Target, a bacterial methyltransferase domain-containing protein: MKTQIAFLREFLRNPGAVGAIAPSSPSLAREMVRQAGVLQARTIVEFGPGTGAFTREIVKQAVPEARFLAIERNPTLARILQQELPSVRVCHDSVENLGAILHREGIGQVDCILSGLPWAAFSEQLQDRLLEEACRNLAPRGRFVTFAYLQGLLLPAGRRFARKIRRKFAHTEKSPVVWRNLPPAFVYRCQR

Starting design, a 64-residue minibinder with three helices: SEERFNLAMSLLEKVSELKKKFASGGDPKEKRKLRREISILIAIIFELLADSPEATKVIEEIYV

The predicted pose of the binder on its target:
Amino acid sequence: MKTQIAFLREFLRNPGAVGAIAPSSPSLAREMVRQAGVLQARTIVEFGPGTGAFTREIVKQAVPEARFLAIERNPTLARILQQELPSVRVCHDSVENLGAILHREGIGQVDCILSGLPWAAFSEQLQDRLLEEACRNLAPRGRFVTFAYLQGLLLPAGRRFARKIRRKFAHTEKSPVVWRNLPPAFVYRCQR
Amino acid sequence: SEERFNLAMSLLEKVSELKKKFASGGDPKEKRKLRREISILIAIIFELLADSPEATKVIEEIYV
Repeated sequence: MKTQIAFLREFLRNPGAVGAIAPSSPSLAREMVRQAGVLQARTIVEFGPGTGAFTREIVKQAVPEARFLAIERNPTLARILQQELPSVRVCHDSVENLGAILHREGIGQVDCILSGLPWAAFSEQLQDRLLEEACRNLAPRGRFVTFAYLQGLLLPAGRRFARKIRRKFAHTEKSPVVWRNLPPAFVYRCQR
Repeated sequence: SEERFNLAMSLLEKVSELKKKFASGGDPKEKRKLRREISILIAIIFELLADSPEATKVIEEIYV
């Protein structure tokens, strides 16, 4: 088990290997941005931008006045993304620290949060902590969006997350399925 | 279990190969077959990894 865990860690830290379980399409990025309401947002936060698939679409759609903050745990990915997108504020930090990060950045509450994190793969305790932190920092009627793979709804981990997210927000809806994405995905749109 | 974890790692490698094949292919029939296969394998990978507290911990360390 120790050797296999080390292999998994090395595999997931490799940017080229992340594509096996990461979002892969501009179509999903556009649906995420649409569901989040980025065009109308003054403050935008992204959780786990990775290689920047959603990040680039956010930059394209956000109004010039918008404050956009991306929080990335991986120091290598954070550095690369910051270099590629100098206009984006990329924070090398944990999304668990959202409140402290916002305070440090002089941001009160956030109009939308877009998440690229693999939520169904997290423990339920971590899911609870992160969703509570996100919800606490959203403005009234602020939106939290994250994607899910369609086939995941047939399996226990995906179904558990689906139930949890509906319970944590006042309103939760699913977007139409983005069939062009590989695998097919949809967006949870959650509102405070 | 070690067997389920090894299977998940093997499936991750297979998905990487299939995604490359999907990106380079032009035949719509072959692309539909690859899409179905990739989608099923990714769902299985998540389920196999979710059964392992050690794997879950690594994923949390990487992303959070």

The site combined the target's N-terminal helix with several loops and short helices. In the starting design, binder helix 1 lay against target Q4, F7, L8 and F11. Helix 2 ran from target L182 and P183 past Y149 and Q151 to A157. Helix 3 returned to the target's N-terminal helix, and the binder's tail settled against target P118, F122 and L126. Every structure and outcome here came from a prediction model's reading of the interface, and none was measured in a laboratory.

## Mutant 1: positions 19, 46 and 63

K19Y, F46W and Y63S together were predicted to be damaging relative to the starting design. In helix 1, Y19 exchanged the lysine's hydrogen bond to the backbone of target G19 for bonds to G16 and A17. In helix 2, W46 left target I21 and Y149 for L12 and A121. Near the binder's C-terminus, S63 still touched target P118 and F122 but no longer reached L117. Removing a ring from this hydrophobic patch may have been costly, although the other substitutions also rearranged contacts. The starting design was retained.

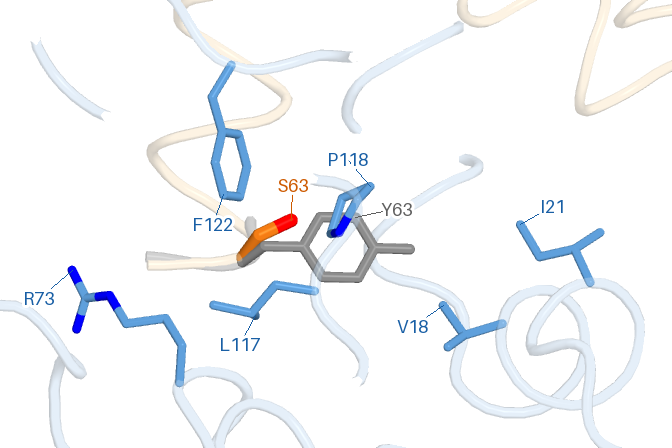
Y63S near target L117, P118 and F122, with the old side chain in gray, the new one in orange and target residues in blue. These views use one predicted model apiece and draw its polar contacts as dashes; the text counts only contacts that most of the models share.

## Mutant 2: positions 50 and 63

The pair A50V and Y63F was predicted to be tolerated, about level with the starting design. F63 preserved the tyrosine's packing against target L117, P118 and F122 and added V18, suggesting that the hydroxyl was dispensable. In helix 2, A50 had only grazed target A157, whereas V50 rested on A121. The extra contacts brought no clear benefit, and neither substitution was kept.

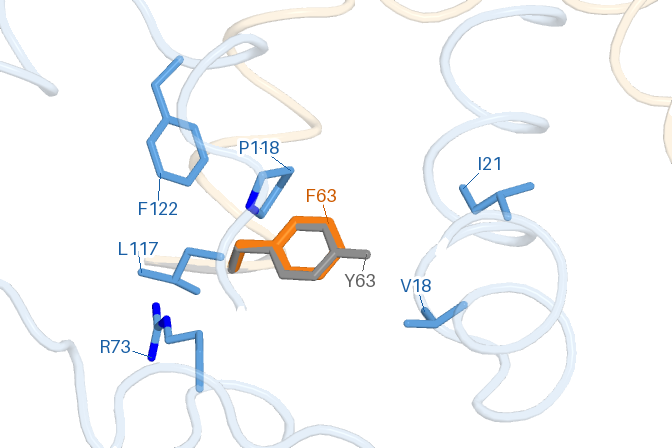
Y63F beside target V18, L117, P118 and F122.

## Mutant 3: positions 43, 56 and 63

With A43M, T56I and Y63V, the binder was predicted to bind more weakly than the starting design, which stayed in place. V63 and I56, both in helix 3, touched the same target residues as their predecessors. In helix 2, M43 extended beyond target Q151 to Y149, while binder E47, a turn away, lost its contact with target P156 and its hydrogen bond to the A157 backbone. The methionine may have crowded this stretch, or valine may have filled the patch at target P118 less well than a ring.

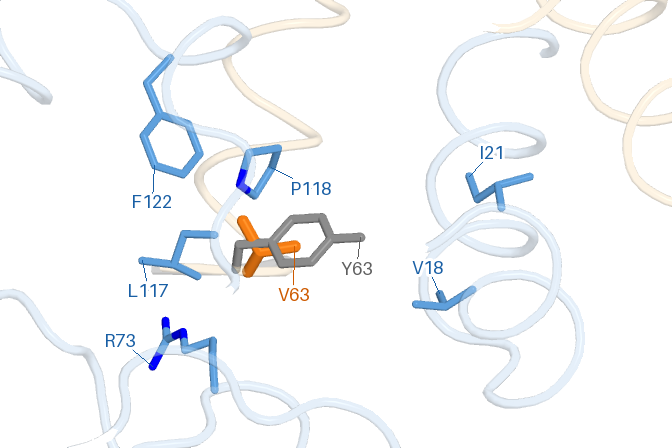
Y63V with target L117, P118 and F122.

## Mutant 4: positions 9, 19 and 22

M9V, K19R and F22Y, all in helix 1, were favored by the calculation over the starting design. K19 had bonded to the backbone of target G19. R19 instead hydrogen-bonded to the backbones of target A20, I21 and L182 and lay against I21, P23 and L182. Arginine's broad guanidinium group can donate to several carbonyls at once, which plausibly suited these neighboring loops. Y22 stayed on target L182, and the shorter V9 kept target F7 but gave up L8. No substitution was tested alone, and all three were carried forward as the best design so far.

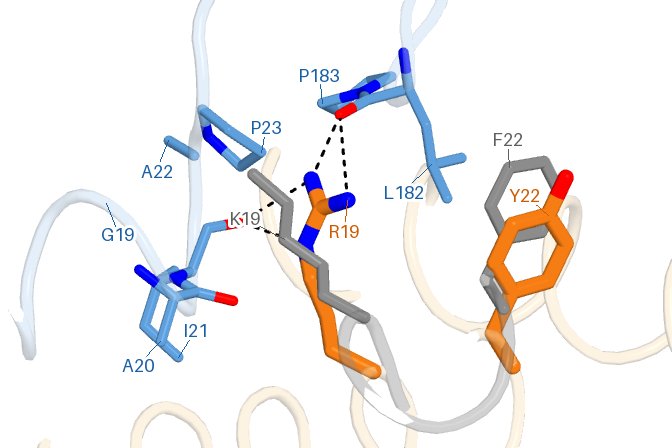
K19R and F22Y near target A20, I21, P23 and L182.

## Mutant 5: positions 42 and 47

Adding I42H and E47Q in helix 2 was predicted to be advantageous. I42 had made only nonpolar contacts, with target I21, Y149 and P183. H42 kept the latter two, reached P23 and formed a hydrogen bond to the I21 backbone, a bond that binder R19 now lost. Histidine offers both a flat packing face and polar nitrogens, a likely match for exposed backbone among hydrophobic side chains. Q47 retained the glutamate's bond to the target A157 backbone and its packing on L155 and P156, but lost a bond to G158. Removing a charge beside this nonpolar patch may have helped. This mutant became the best design so far.

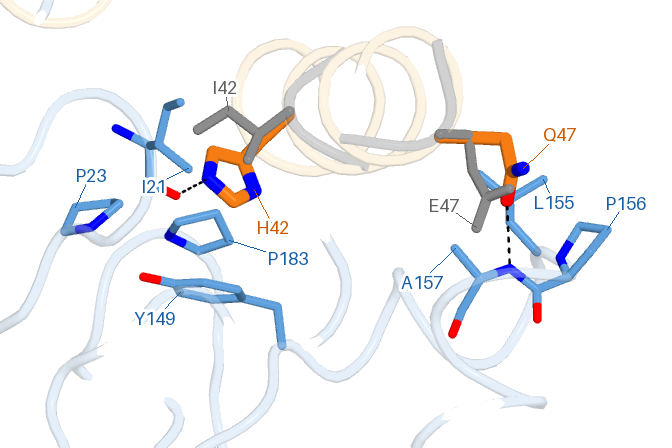
I42H and E47Q with target I21, P23, Y149, L155, P156, A157 and P183.

## Mutant 6: positions 35, 36 and 60

R35Y, R36G and E60K gave a binder predicted to bind more tightly than mutant 5. In helix 2, Y35 kept the arginine's hydrogen bond to the target W179 backbone, lost the one to N181, and spread its packing from L182 onto P184. Position 36 had no stable target contact before or after. In helix 3, K60 gave up the glutamate's bonds to target S123 and formed a salt bridge with E96, though it also sat near the like-charged R129. Either the ring against proline or the new charge pair could have contributed. All three substitutions entered the best design so far.

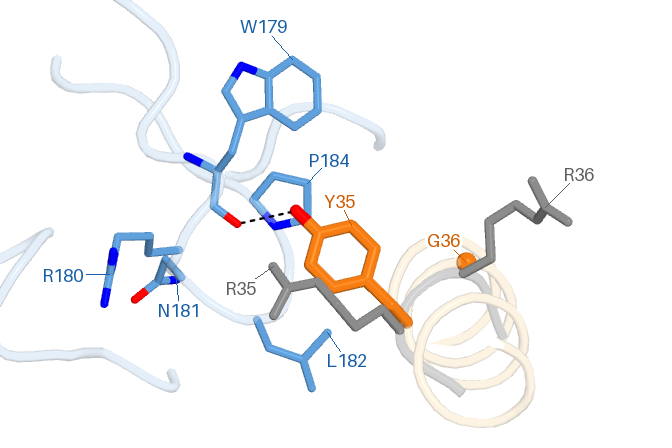
R35Y and R36G near target W179, N181, L182 and P184.

## Mutant 7: positions 35 and 38

The calculation disfavored Y35V with I38V relative to mutant 6, and both were dropped. V35 still touched target L182 and P184 but could not hydrogen-bond to W179, while V38 remained on L182. Binder I40 also lost target Q151, and binder I59 lost target I21. Shrinking neighboring helix 2 side chains together may have left this end of the interface too loosely filled.

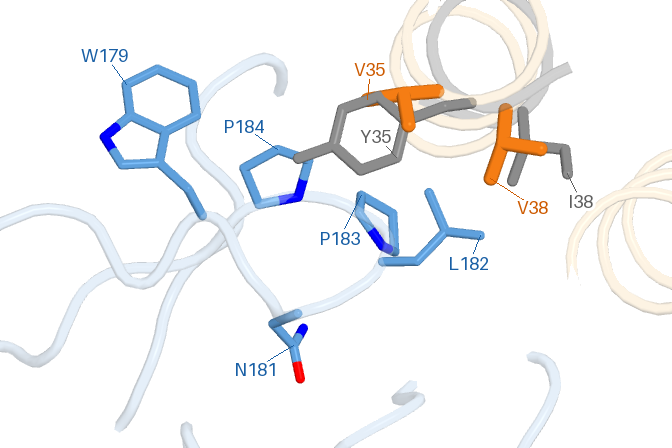
Y35V and I38V beside target W179, L182 and P184.

## Mutant 8: positions 13 and 59

E13Q and I59V left predicted binding essentially unchanged. In helix 1, Q13 lay on target F7 as the glutamate had, so that contact apparently did not need a charge. In helix 3, V59 held on to target F122 but fell short of I21, seemingly at little cost. Mutant 6 remained the best design so far.

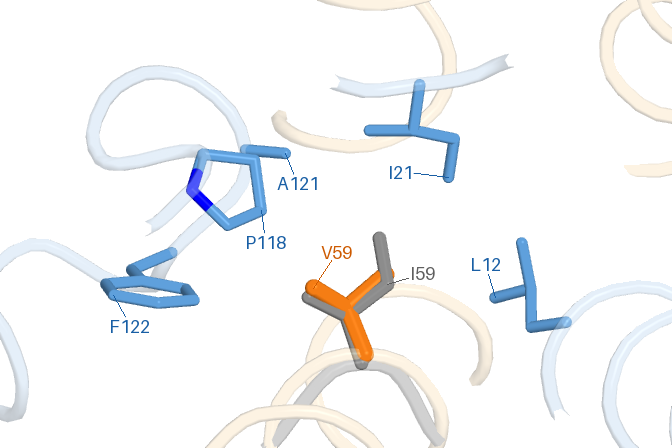
I59V near target I21 and F122.

## Mutant 9: positions 2, 40 and 47

Together, E2R, I40L and Q47H were predicted to be tolerated, with no clear gain, and were not carried forward. H47 reproduced the glutamine's packing on target L155, P156 and A157 and its bond to the A157 backbone, suggesting that different polar side chains could serve here. R2 still touched target M1 without the glutamate's backbone bond, and L40 lost the isoleucine's contact with target Q151. A new salt bridge between binder D51 and target R160 may have offset these losses.

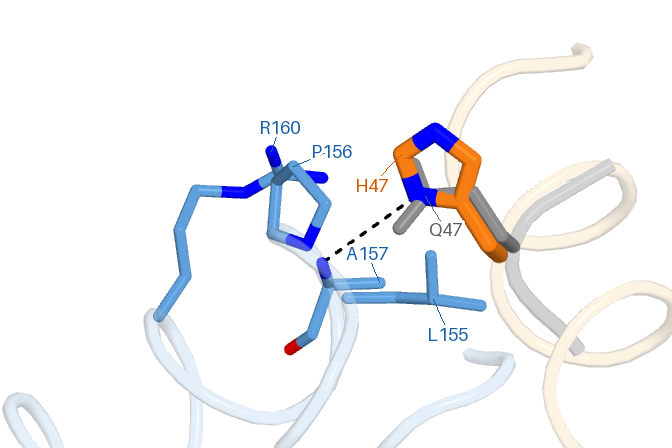
Q47H beside target L155, P156, A157 and R160.

## Mutant 10: positions 2 and 43

E2L and A43L were predicted to be severely damaging compared with mutant 6, and neither was kept. L2 lost the hydrogen bond to the target M1 backbone and lay on M1 and Q4. Mutant 9 had lost that bond without evident harm, which pointed toward position 43. There, leucine added target L155 to the alanine's contact with Q151, but binder S39 and I40 both came away from Q151. As with methionine in mutant 3, a larger side chain may have wedged helix 2 out of position, although it was never tested alone.

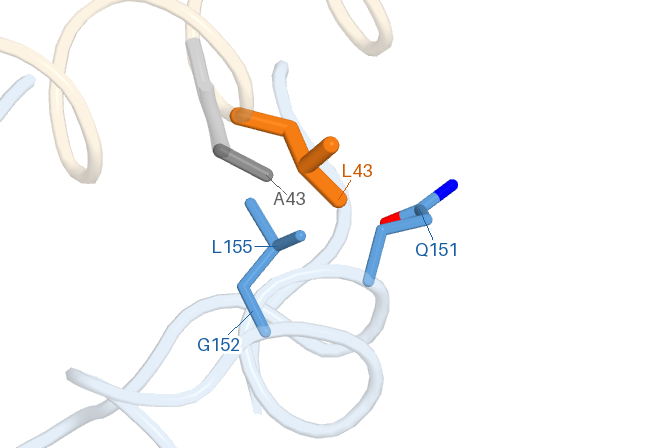
A43L near target Q151, G152 and L155.

## Mutant 11: positions 35 and 46

For Y35A with F46Q, the calculation showed no clear preference, and mutant 6 stayed the best design so far. A35 lost target W179 and P184 and only brushed L182. F46 had packed among target I21, P118, A120, A121 and Y149, whereas Q46 touched A120 and hydrogen-bonded to the backbones of I21 and A121. Those bonds may have compensated for the missing rings, or Y35 may have contributed less than its contacts implied. The latter would point to I38V as the more likely problem in mutant 7.

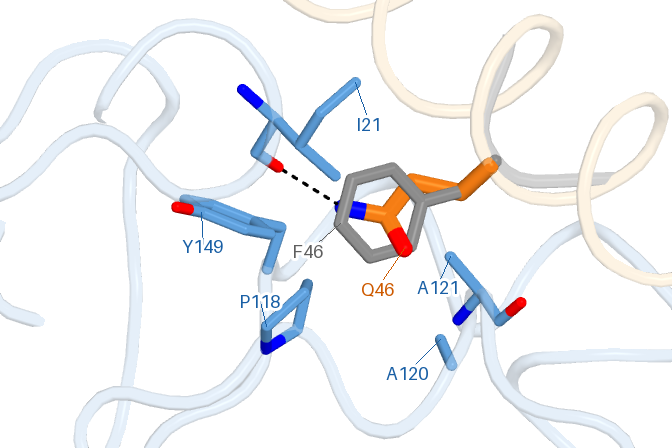
F46Q among target I21, P118, A120, A121 and Y149.

## Mutant 12: positions 44, 54 and 64

The combination of I44V, E54H and V64I was predicted to bind about as tightly as mutant 6 and was not adopted. Position 44 remained at the fringe of target L155, and H54 kept the glutamate's contacts with target M1 and I5. At the C-terminus, I64 preserved the valine's backbone hydrogen bonds with target S94 and V95 and its packing on E96, F122, L126 and L130, adding packing on V95. This pocket appeared to accept either branched side chain. Binder K60 lost its salt bridge to target E96, while binder D51 gained one to target R160.

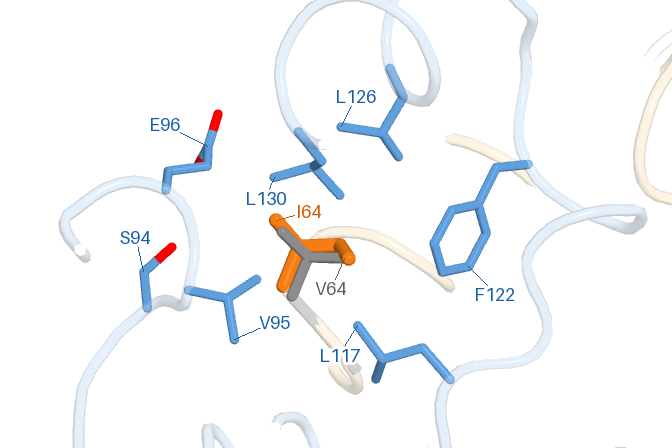
V64I with target S94, V95, E96, F122, L126 and L130.

## Mutant 13: positions 47, 50 and 62

Q47P, A50M and I62V were strongly disfavored by the calculation, leaving mutant 6 in place. P47 touched only target L155, losing P156, A157 and the hydrogen bond that glutamate, glutamine and histidine had all made. Proline also lacks the backbone NH needed within a helix, so it may have distorted helix 2, and binder S39 and I40 did lose target Q151. M50 pressed on target A120, A121 and A157, which alanine had scarcely reached, and might have added crowding. V62 kept the isoleucine's contacts with target L12 and R13.

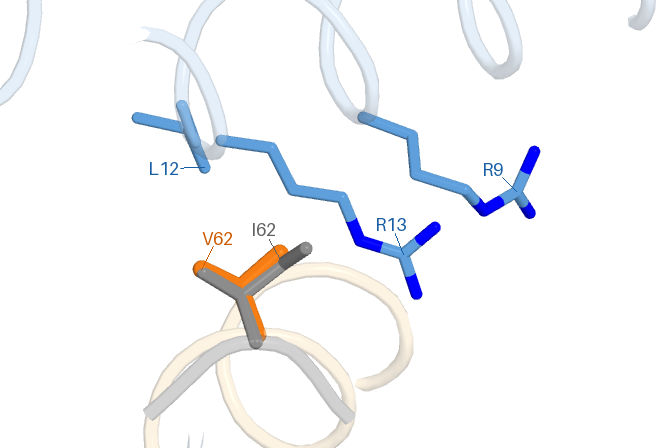
I62V near target R9, L12 and R13.

## Mutant 14: positions 35, 49 and 55

A binder carrying Y35F, L49E and A55G was predicted to bind much more weakly than mutant 6, and all three were discarded. F35 stayed on target L182 and P184 without the bond to W179, an unlikely sole explanation given that mutant 11 had also lacked it. L49 had packed against target I21, but E49 found no stable partner, and G55 lost the alanine's faint contact with target L8. A charge replacing a hydrophobic side chain, or a flexible glycine in helix 3, may have unsettled the binder. The contacts could not separate these possibilities.

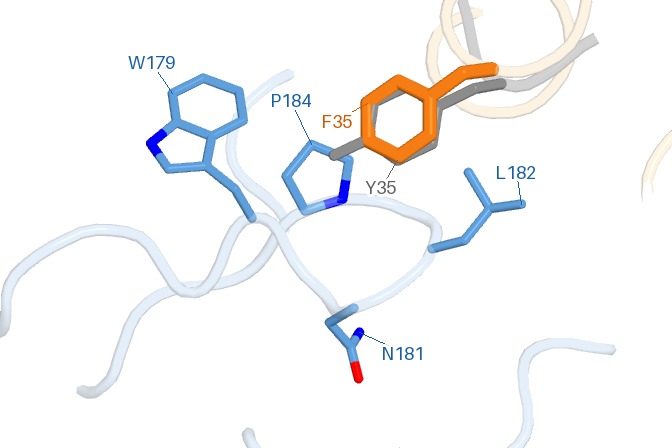
Y35F beside target W179, L182 and P184.

## Mutant 15: positions 39, 54 and 63

S39D, E54W and Y63W were predicted to be highly damaging and were not kept. In mutant 6, S39 had touched target Q151, E54 had lain on target M1 and I5, and Y63 had rested on target P118. The model could not place the new binder on the target with confidence, so no new contacts could be trusted. The added charge or either bulky tryptophan might have been responsible.

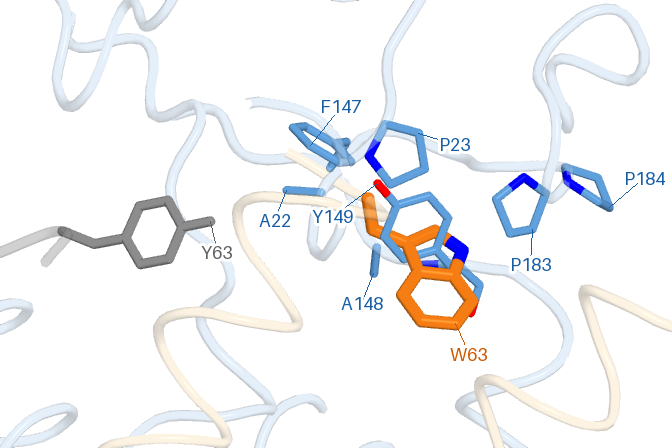
Y63W, with the mutant superimposed on the earlier design's pose, shown with target A22, P23, F147, Y149, P183 and P184.

## Overall result

The best design overall was mutant 6, carrying M9V, K19R, F22Y, R35Y, R36G, I42H, E47Q and E60K. It was predicted to bind far more tightly than the starting design, with a confidently modelled interface.

Final design: SEERFNLAVSLLEKVSELRKKYASGGDPKEKRKLYGEISILHAIIFQLLADSPEATKVIKEIYV

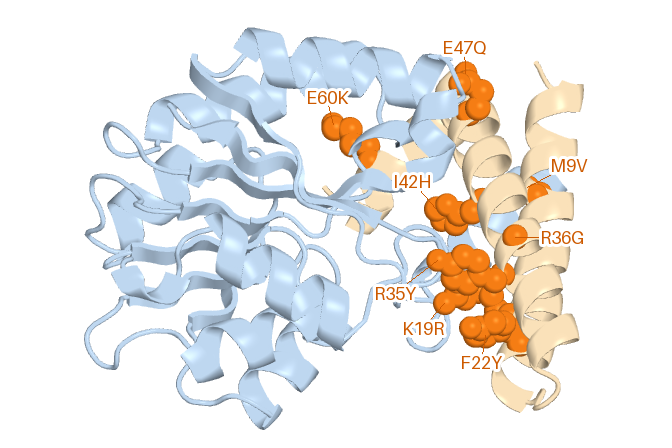
The whole final complex, with the target in pale blue, the binder in pale orange and side chains that differ from the start as orange spheres.

## What the target wanted

The predictions favored side chains that both packed against the target's loops and hydrogen-bonded to their exposed backbone, although substitutions were only ever assessed in groups. Binder R19 and H42 did this around target I21, P23, L182 and P183, as did glutamine or histidine at binder position 47 near target L155 to A157. Binder Y22, Y35 and I38 covered target L182, though alanine at 35 was accepted alongside F46Q. Binder position 46 took phenylalanine or, in that pairing, a backbone-bonding glutamine.

Elsewhere, the favored pattern was mostly hydrophobic: binder F5, V9 and L12 on the target's N-terminal helix, leucine at 49 against target I21, tyrosine or phenylalanine at 63 on target P118, and valine or isoleucine at 64 beside target F122, L126 and L130. Binder K60 paired with target E96, although that bridge did not appear essential.

The calculations argued for keeping binder position 43 small and for avoiding proline at 47, glutamate at 49 combined with glycine at 55, simultaneous shrinking of 35 and 38, and either small residues or tryptophan at 63. Added bulk often made new contacts without improving predicted binding, and the mutants that enlarged position 43 lost neighboring contacts along helix 2.